Mutating an antibody Fv against HypC

The target was the bacterial hydrogenase assembly protein HypC: MCLAIPSEIVEIRDQTATIDLAGVRREVSLLLLPEEASVGDYVLVHAGFAIQKIDKEAAEETLLLLEEIAAKENA

The starting antibody Fv, numbered sequentially along each chain, was: VH: QVQLVQSGAEVKKPGASVKVSCKAFGYTSLNAAIHWVRQAPGQGLEWVGWINLVIDETNYAQKFQGRVTMTRDTSISTAYMELSRLRSDDTAVYYCARTAYGSDGTKFIGYWGQGTMVTVSS VL: DIQMTQSPSSVSASVGDRVTIACRASQSVSNFLNWYQQRPGKAPQLLIYAASRLASGVPSRFSGSGSGTDFTLTINSLQPEDFATYYCQQDRSNYITFGGGTKLEIK

Here is the predicted structure of the unmutated complex.
Amino acid sequence: MCLAIPSEIVEIRDQTATIDLAGVRREVSLLLLPEEASVGDYVLVHAGFAIQKIDKEAAEETLLLLEEIAAKENA
Amino acid sequence: QVQLVQSGAEVKKPGASVKVSCKAFGYTSLNAAIHWVRQAPGQGLEWVGWINLVIDETNYAQKFQGRVTMTRDTSISTAYMELSRLRSDDTAVYYCARTAYGSDGTKFIGYWGQGTMVTVSS
Amino acid sequence: DIQMTQSPSSVSASVGDRVTIACRASQSVSNFLNWYQQRPGKAPQLLIYAASRLASGVPSRFSGSGSGTDFTLTINSLQPEDFATYYCQQDRSNYITFGGGTKLEIK
Repeated sequence: MCLAIPSEIVEIRDQTATIDLAGVRREVSLLLLPEEASVGDYVLVHAGFAIQKIDKEAAEETLLLLEEIAAKENA
Repeated sequence: QVQLVQSGAEVKKPGASVKVSCKAFGYTSLNAAIHWVRQAPGQGLEWVGWINLVIDETNYAQKFQGRVTMTRDTSISTAYMELSRLRSDDTAVYYCARTAYGSDGTKFIGYWGQGTMVTVSS
Repeated sequence: DIQMTQSPSSVSASVGDRVTIACRASQSVSNFLNWYQQRPGKAPQLLIYAASRLASGVPSRFSGSGSGTDFTLTINSLQPEDFATYYCQQDRSNYITFGGGTKLEIK
């Protein structure tokens, strides 16, 4: 299943952000993000680029849904 | 409090494969990663890779690419690491370790299993 | 990969001493730096996360400082149970790396 996974911005430098998902981190480019980003924002990532901001509540709900899906995949 | 319990010690011959399990007890939110870290006798800690429990994404250290596979079975709160084409320098204790959260929400590797000794000898 | 260099590789000290262990990253890891204690025959245990934050249950004689590339673990008033090996570890990137370790021996 190919889902857009929200990740939290934990650091920003120029046009680059460090994102966090589940305690694992990576760098992504902010070049394609159509709006300004701040630490604490959630973004959807594709091919090493942040492409969209989403609000924190939506991100948290999406992660909970993905947990439920993952729990059922092995049933 | 989370406890990680690993499968027992293994003795293997060169060329074989080994699969180590890591079962979590206690609070087990899937918004976490399981890391595998090994330690050869008398040596330091060497990161093997991680598996993201939410999206089943893996990331392996370069030296293990092509020889390691990490999987998870979320219905029984268990992660696995399989290492193939074993050689004598793969002899080590293999630890699983899991994301924990600080009181401020910071994420880090905070829970460790007891370790699984894998011995590779002819 | 981000290389982590610890110094010294070993240190001998007496109970009550102050011990300092250094960790240097080959490139900035900001404050994404953790410290672990490993007692002989045991799994590592977290001491410090985010460079300076004390993990739950860890005695206050342990402290961490630094950011970017240079980090320090300090043990104030060394106790006999502090005999162990200490590791720094960065988690800024998707490739995790550990320092080579510092073995602390009690005189």

All structures and effects described here were computed, so they are unverified predictions rather than measurements.

1. The first trial changed light asparagine 94 to glutamate. The asparagine had packed against target Arg26 and shared a backbone hydrogen bond with Arg25. With this mutation, the binder was predicted to bind more readily, and the change was kept. Glutamate preserved both contacts, and heavy Leu30 gained one with target Ala71. A negative charge probably suited the two arginines, although no salt bridge appeared.

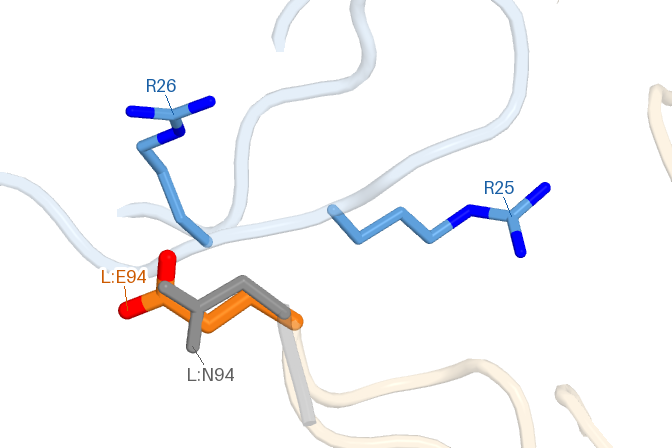
Light asparagine 94 to glutamate, with the old side chain in gray, the new one in orange, and target Arg25 and Arg26 in blue. Each close-up shows one of several predicted models, with close polar atoms joined by dashes; the text goes by what most predictions agree on, which may be fewer bonds.

2. Heavy serine 29, hydrogen-bonded to Glu67 on a target helix, became arginine. Once this was applied, predicted binding went up, and the mutation was carried forward. Arginine formed salt bridges with target Glu60 and Glu67, while the heavy Leu30 backbone gained a hydrogen bond to Glu67. A long, positive side chain likely complemented this acidic patch.

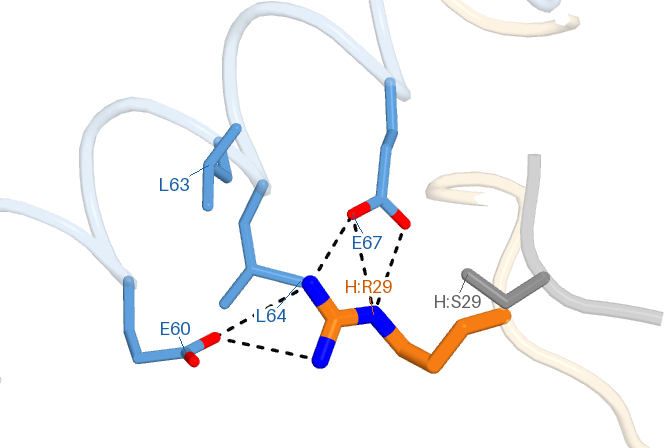
Heavy serine 29 to arginine, with target Glu60, Leu63, Leu64 and Glu67.

3. Next came heavy lysine 107 to tryptophan. The lysine had formed a salt bridge with target Asp20, rested on Ala22 and Gly23, and bonded to Arg25 through its backbone. Afterward, the binder was expected to bind far more loosely, so lysine stayed. Tryptophan hydrogen-bonded to target Asp20 and spread over Gly23, Val24 and Arg25, while heavy Thr99 lost its bond to the target Ala22 backbone. The bulky ring may have disturbed the fit around this loop.

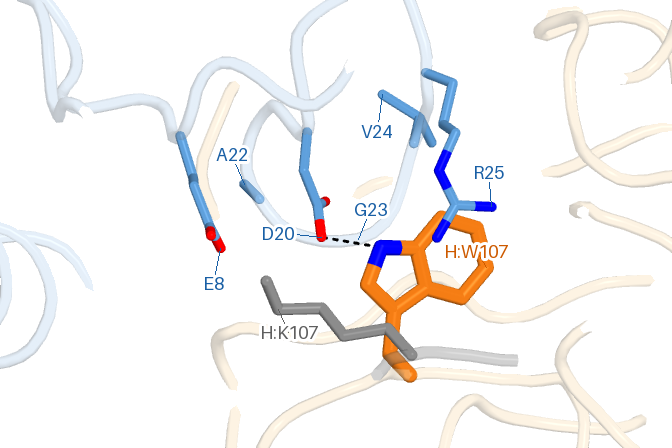
Heavy lysine 107 to tryptophan, with target Asp20 and Ala22 through Arg25.

4. Heavy valine 54, which lay against target Leu66, became alanine. The modelled binder now bound much less readily, and the mutation was dropped. Alanine lost Leu66 and only grazed target Ile5, and heavy Leu30 gave up some of its helix contacts. Valine's branches probably filled a hydrophobic space that a methyl group could not.

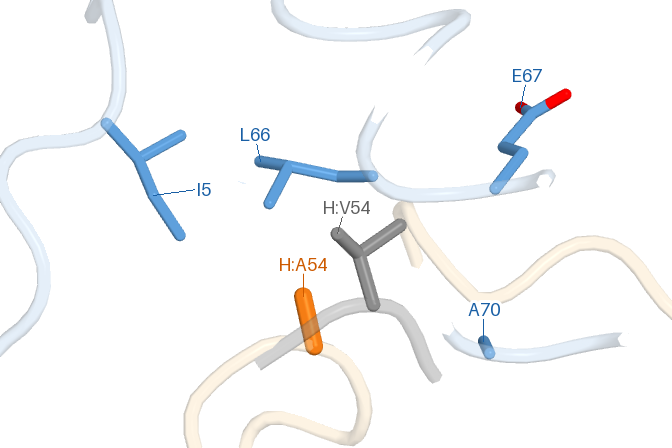
Heavy valine 54 to alanine, with target Ile5, Leu66, Glu67 and Ala70.

5. This trial changed light aspartate 91 to tryptophan. The aspartate had held target Arg25 with a salt bridge and a backbone hydrogen bond. Predicted binding fell sharply, and aspartate was retained. The complex could not be modelled reliably, so the new contacts were unknown. Lost charge and added bulk were both plausible causes.

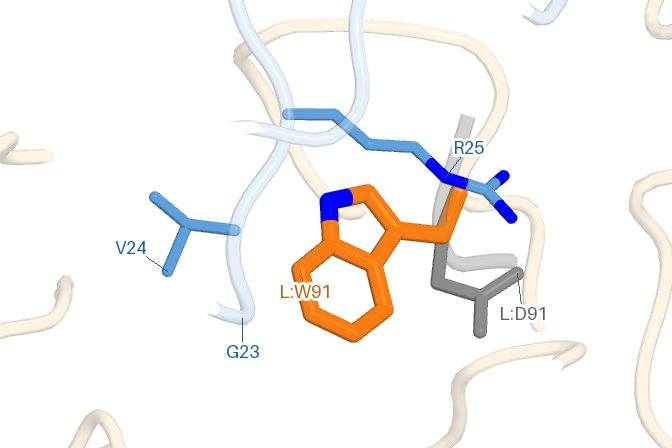
Light aspartate 91 to tryptophan, with target Gly23, Val24 and Arg25.

6. Light serine 30, hydrogen-bonded to target Glu11, became threonine. After this mutation, the binder was expected to bind about as before, and serine stayed. Threonine only brushed Glu11, suggesting that the hydrogen bond contributed little.

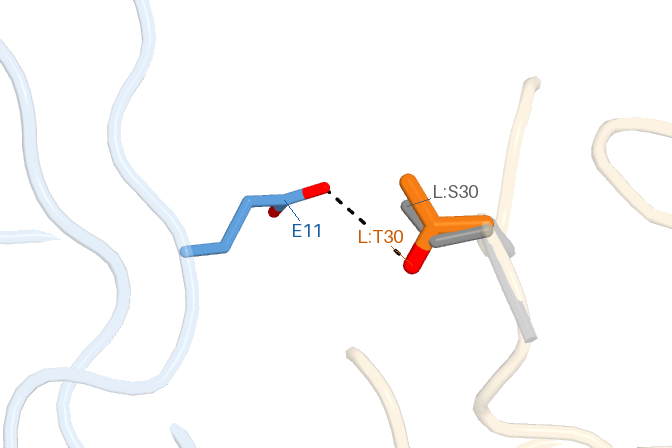
Light serine 30 to threonine, beside target Glu11.

7. Next was heavy asparagine 52 to isoleucine. The asparagine had made only faint contact with target Leu21 and Ala22. With isoleucine, the binder was predicted to bind far more readily and became the best design so far. The new side chain packed against target Leu21 and Val24, probably matching their greasy surface better than a polar amide had. The improvement came even though heavy Arg29 lost its bridge to target Glu60.

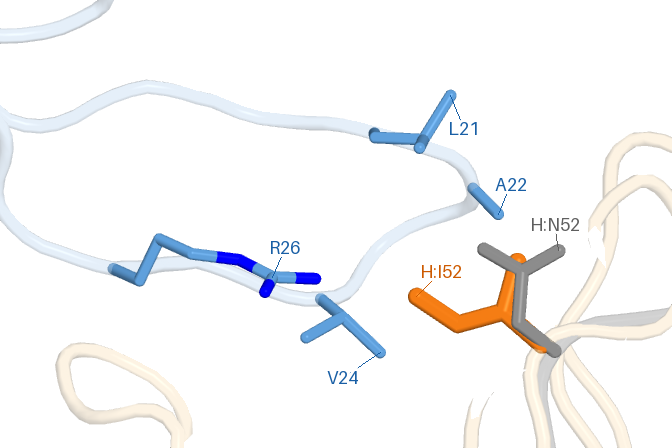
Heavy asparagine 52 to isoleucine, with target Leu21, Ala22, Val24 and Arg26.

8. Light phenylalanine 32, which rested on target Val10 and Arg25, became tyrosine. When this was applied, computed binding stayed flat, and the mutation was set aside. Tyrosine kept the Arg25 contact but lost Val10, and its hydroxyl found no hydrogen-bond partner on the target.

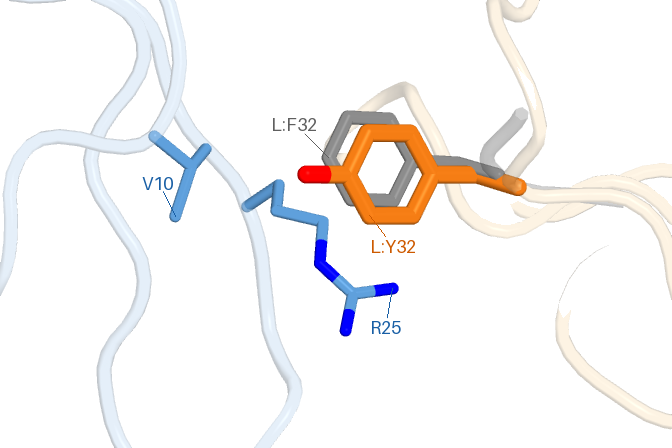
Light phenylalanine 32 to tyrosine, with target Val10 and Arg25.

9. This trial changed light tyrosine 95 to threonine, at a position with no consistent target contact. Afterward, the binder was predicted to bind much as before, so tyrosine remained. Threonine made no lasting contact either, which likely explained the result.

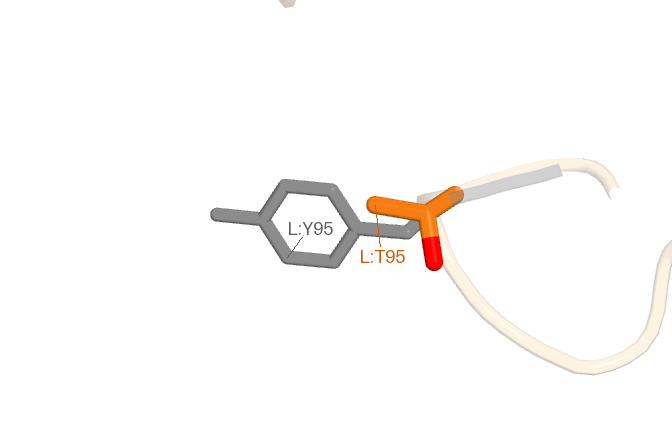
Light tyrosine 95 to threonine, with no target residue near enough to draw.

10. Light phenylalanine 32, still against target Val10 and Arg25, became methionine. The modelled binder bound about as readily as the best design so far, which stayed unchanged. Methionine reached both residues, though light Ser30 lost its bond to target Glu11. An aromatic ring seemed unnecessary here.

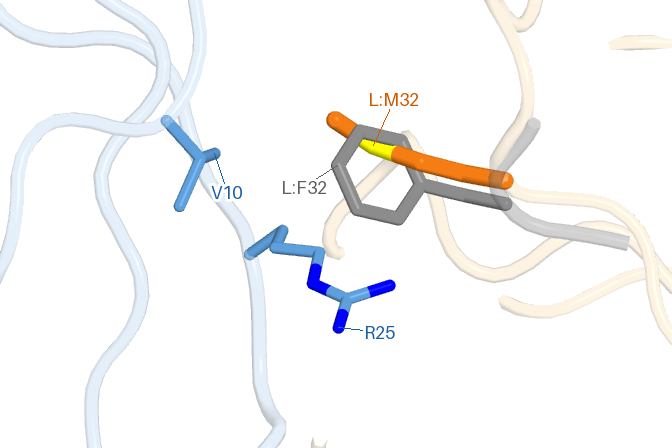
Light phenylalanine 32 to methionine, with target Val10 and Arg25.

11. Heavy tryptophan 50, which leaned on target Val24, became valine. With this applied, predicted binding held level, and tryptophan was retained. Valine scarcely reached Val24, while heavy Ile55 picked up target Leu21. Heavy Ile52 also covered Val24, which may have made the large ring dispensable.

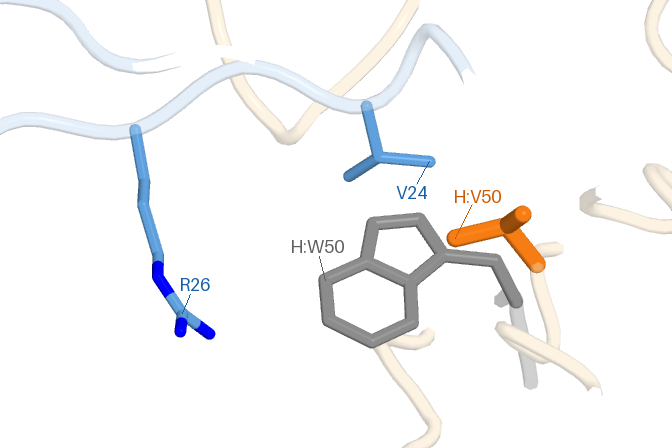
Heavy tryptophan 50 to valine, with target Val24 and Arg26.

12. Light serine 30 to threonine was tried again, now with heavy Ile52 present. The serine still had its hydrogen bond to target Glu11. After the mutation, the binder was expected to bind about as tightly, and serine stayed. This time threonine kept the bond and packed against Glu11, again suggesting that this contact had little influence.

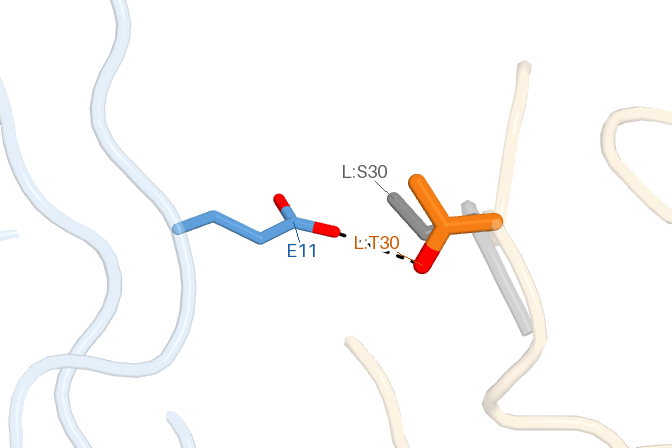
Light serine 30 to threonine, next to target Glu11.

13. Heavy alanine 33, which only skimmed target Ala22 and Val24, became methionine. The binder was now predicted to bind far less readily, and the mutation was discarded. Methionine pressed against target Ala22, Gly23 and Val24, while heavy Ile52 lost contact with Leu21. The longer side chain probably crowded the target loop, and even a new salt bridge from light Glu94 to target Arg26 did not compensate.

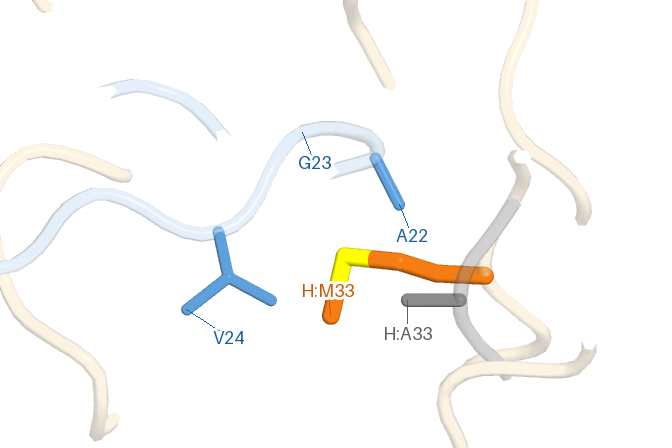
Heavy alanine 33 to methionine, with target Ala22, Gly23 and Val24.

14. Heavy isoleucine 55, in contact with target Ile5, became leucine. Once this was applied, computed binding stayed flat, so isoleucine remained. Leucine touched both Ile5 and Leu21 of the target, but heavy Ile52 lost Leu21. One hydrophobic contact had apparently been traded for another.

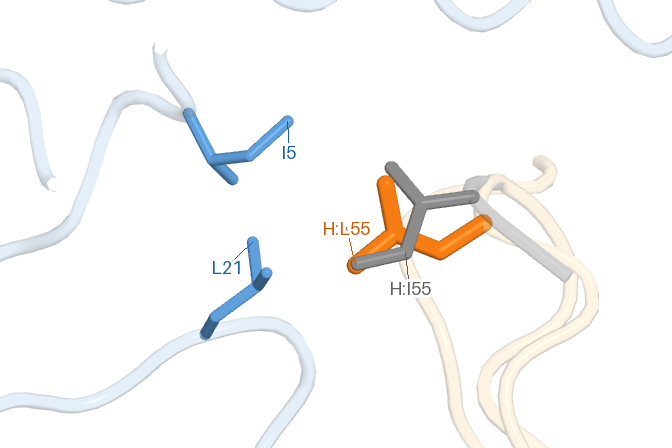
Heavy isoleucine 55 to leucine, with target Ile5 and Leu21.

15. This trial changed light arginine 92 to glycine. The arginine had formed salt bridges with target Glu11 and Glu27 and hydrogen-bonded to Thr18, while sitting near the positive Arg13. Afterward, the binder was predicted to bind about as before, and arginine stayed. Glycine only grazed target Thr18 and Arg25. Relief from repulsion by Arg13 may have offset the lost attractions, but the contacts alone did not settle this.

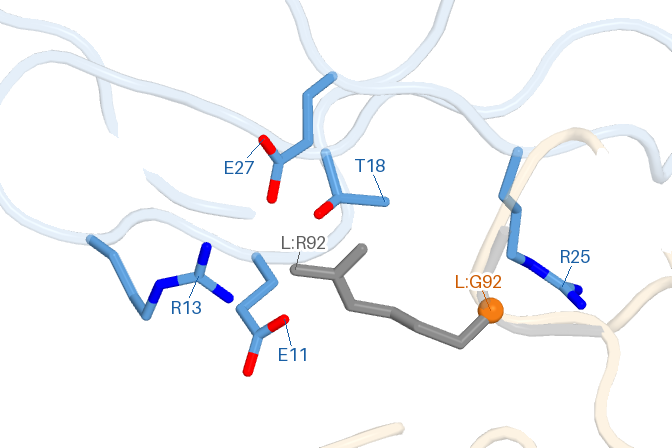
Light arginine 92 to glycine, with target Glu11, Arg13, Thr18, Arg25 and Glu27.

16. Light glutamate 94, packed against target Arg26 and backbone-bonded to Arg25, became glycine. The modelled binder now bound less readily, so glutamate was kept. The backbone bond survived, but the Arg26 contact disappeared. Removing the side chain and its charge probably weakened the attraction, and glycine may also have loosened the binder's loop.

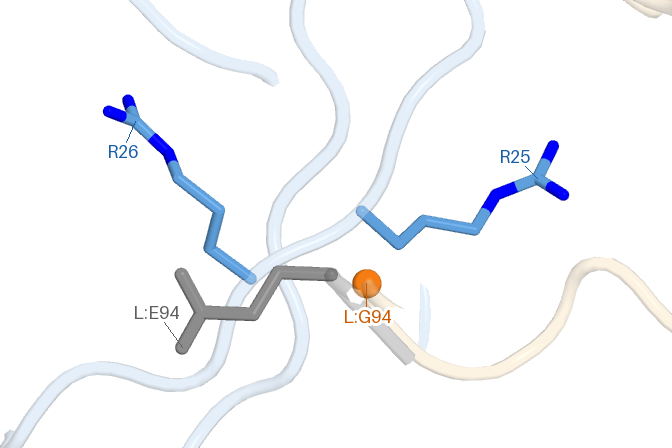
Light glutamate 94 to glycine, with target Arg25 and Arg26.

17. Light serine 93, in marginal contact with target Arg25, became aspartate. With this applied, predicted binding held steady, and the mutation was not adopted. Aspartate hardly engaged Arg25 either, so its charge seemed poorly placed to help. Light Glu94 stopped packing against target Arg26, suggesting that packing alone did not explain that glutamate's value.

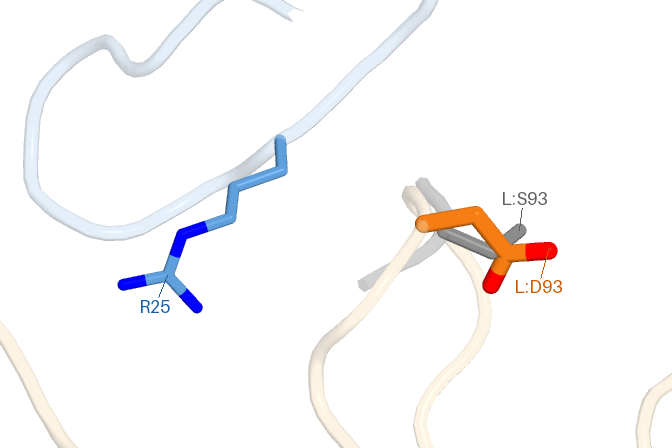
Light serine 93 to aspartate, beside target Arg25.

18. Heavy lysine 107, salt-bridged to target Asp20 and touching Ala22, Gly23 and Arg25, became leucine. After this mutation, the binder was expected to bind much as before, and lysine stayed. Leucine lost the bridge but kept the loop packing and the backbone bond to Arg25. Tryptophan's earlier penalty therefore probably came from its size and shape more than from lost charge.

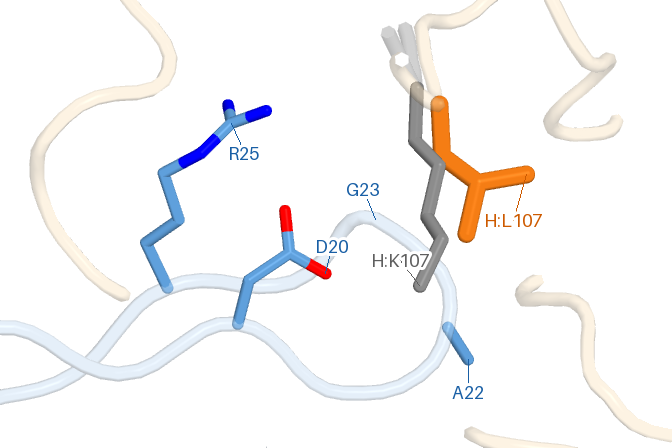
Heavy lysine 107 to leucine, with target Asp20, Ala22, Gly23 and Arg25.

The best design overall came from trial 7 and was predicted to bind far better than the start. It combined light asparagine 94 to glutamate, heavy serine 29 to arginine and heavy asparagine 52 to isoleucine.

Its sequence was: VH: QVQLVQSGAEVKKPGASVKVSCKAFGYTRLNAAIHWVRQAPGQGLEWVGWIILVIDETNYAQKFQGRVTMTRDTSISTAYMELSRLRSDDTAVYYCARTAYGSDGTKFIGYWGQGTMVTVSS VL: DIQMTQSPSSVSASVGDRVTIACRASQSVSNFLNWYQQRPGKAPQLLIYAASRLASGVPSRFSGSGSGTDFTLTINSLQPEDFATYYCQQDRSEYITFGGGTKLEIK

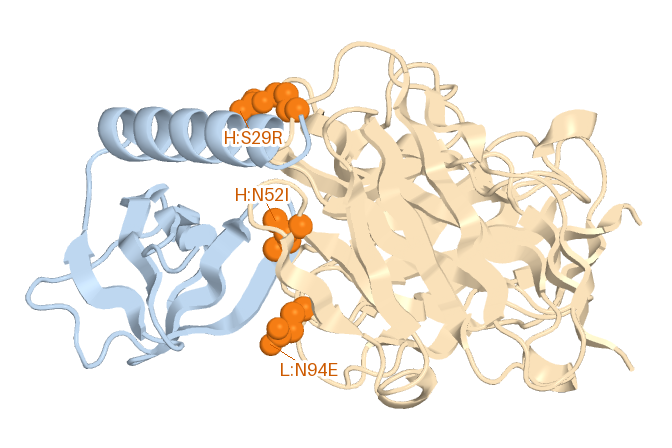
The final complex, with the target in pale blue, the binder in pale orange and the mutated side chains as orange spheres.

Against HypC, the predictions favored branched hydrophobic side chains at heavy 52, facing target Leu21 and Val24, and at heavy 54, facing Leu66. They also favored complementary charges: arginine at heavy 29 by target Glu67, glutamate at light 94 by Arg26, and keeping aspartate at light 91 by Arg25, although only tryptophan was tried there. The salt bridges from light 92 and heavy 107 appeared dispensable, and light 30, 32, 93 and 95 and heavy 50 and 55 tolerated the replacements tried.

The predictions disfavored trimming heavy 54 or light 94, and adding bulk around target Ala22 through Arg25. That stretch appeared to suit a small residue at heavy 33, lysine or leucine at heavy 107, and no tryptophan at either heavy 107 or light 91.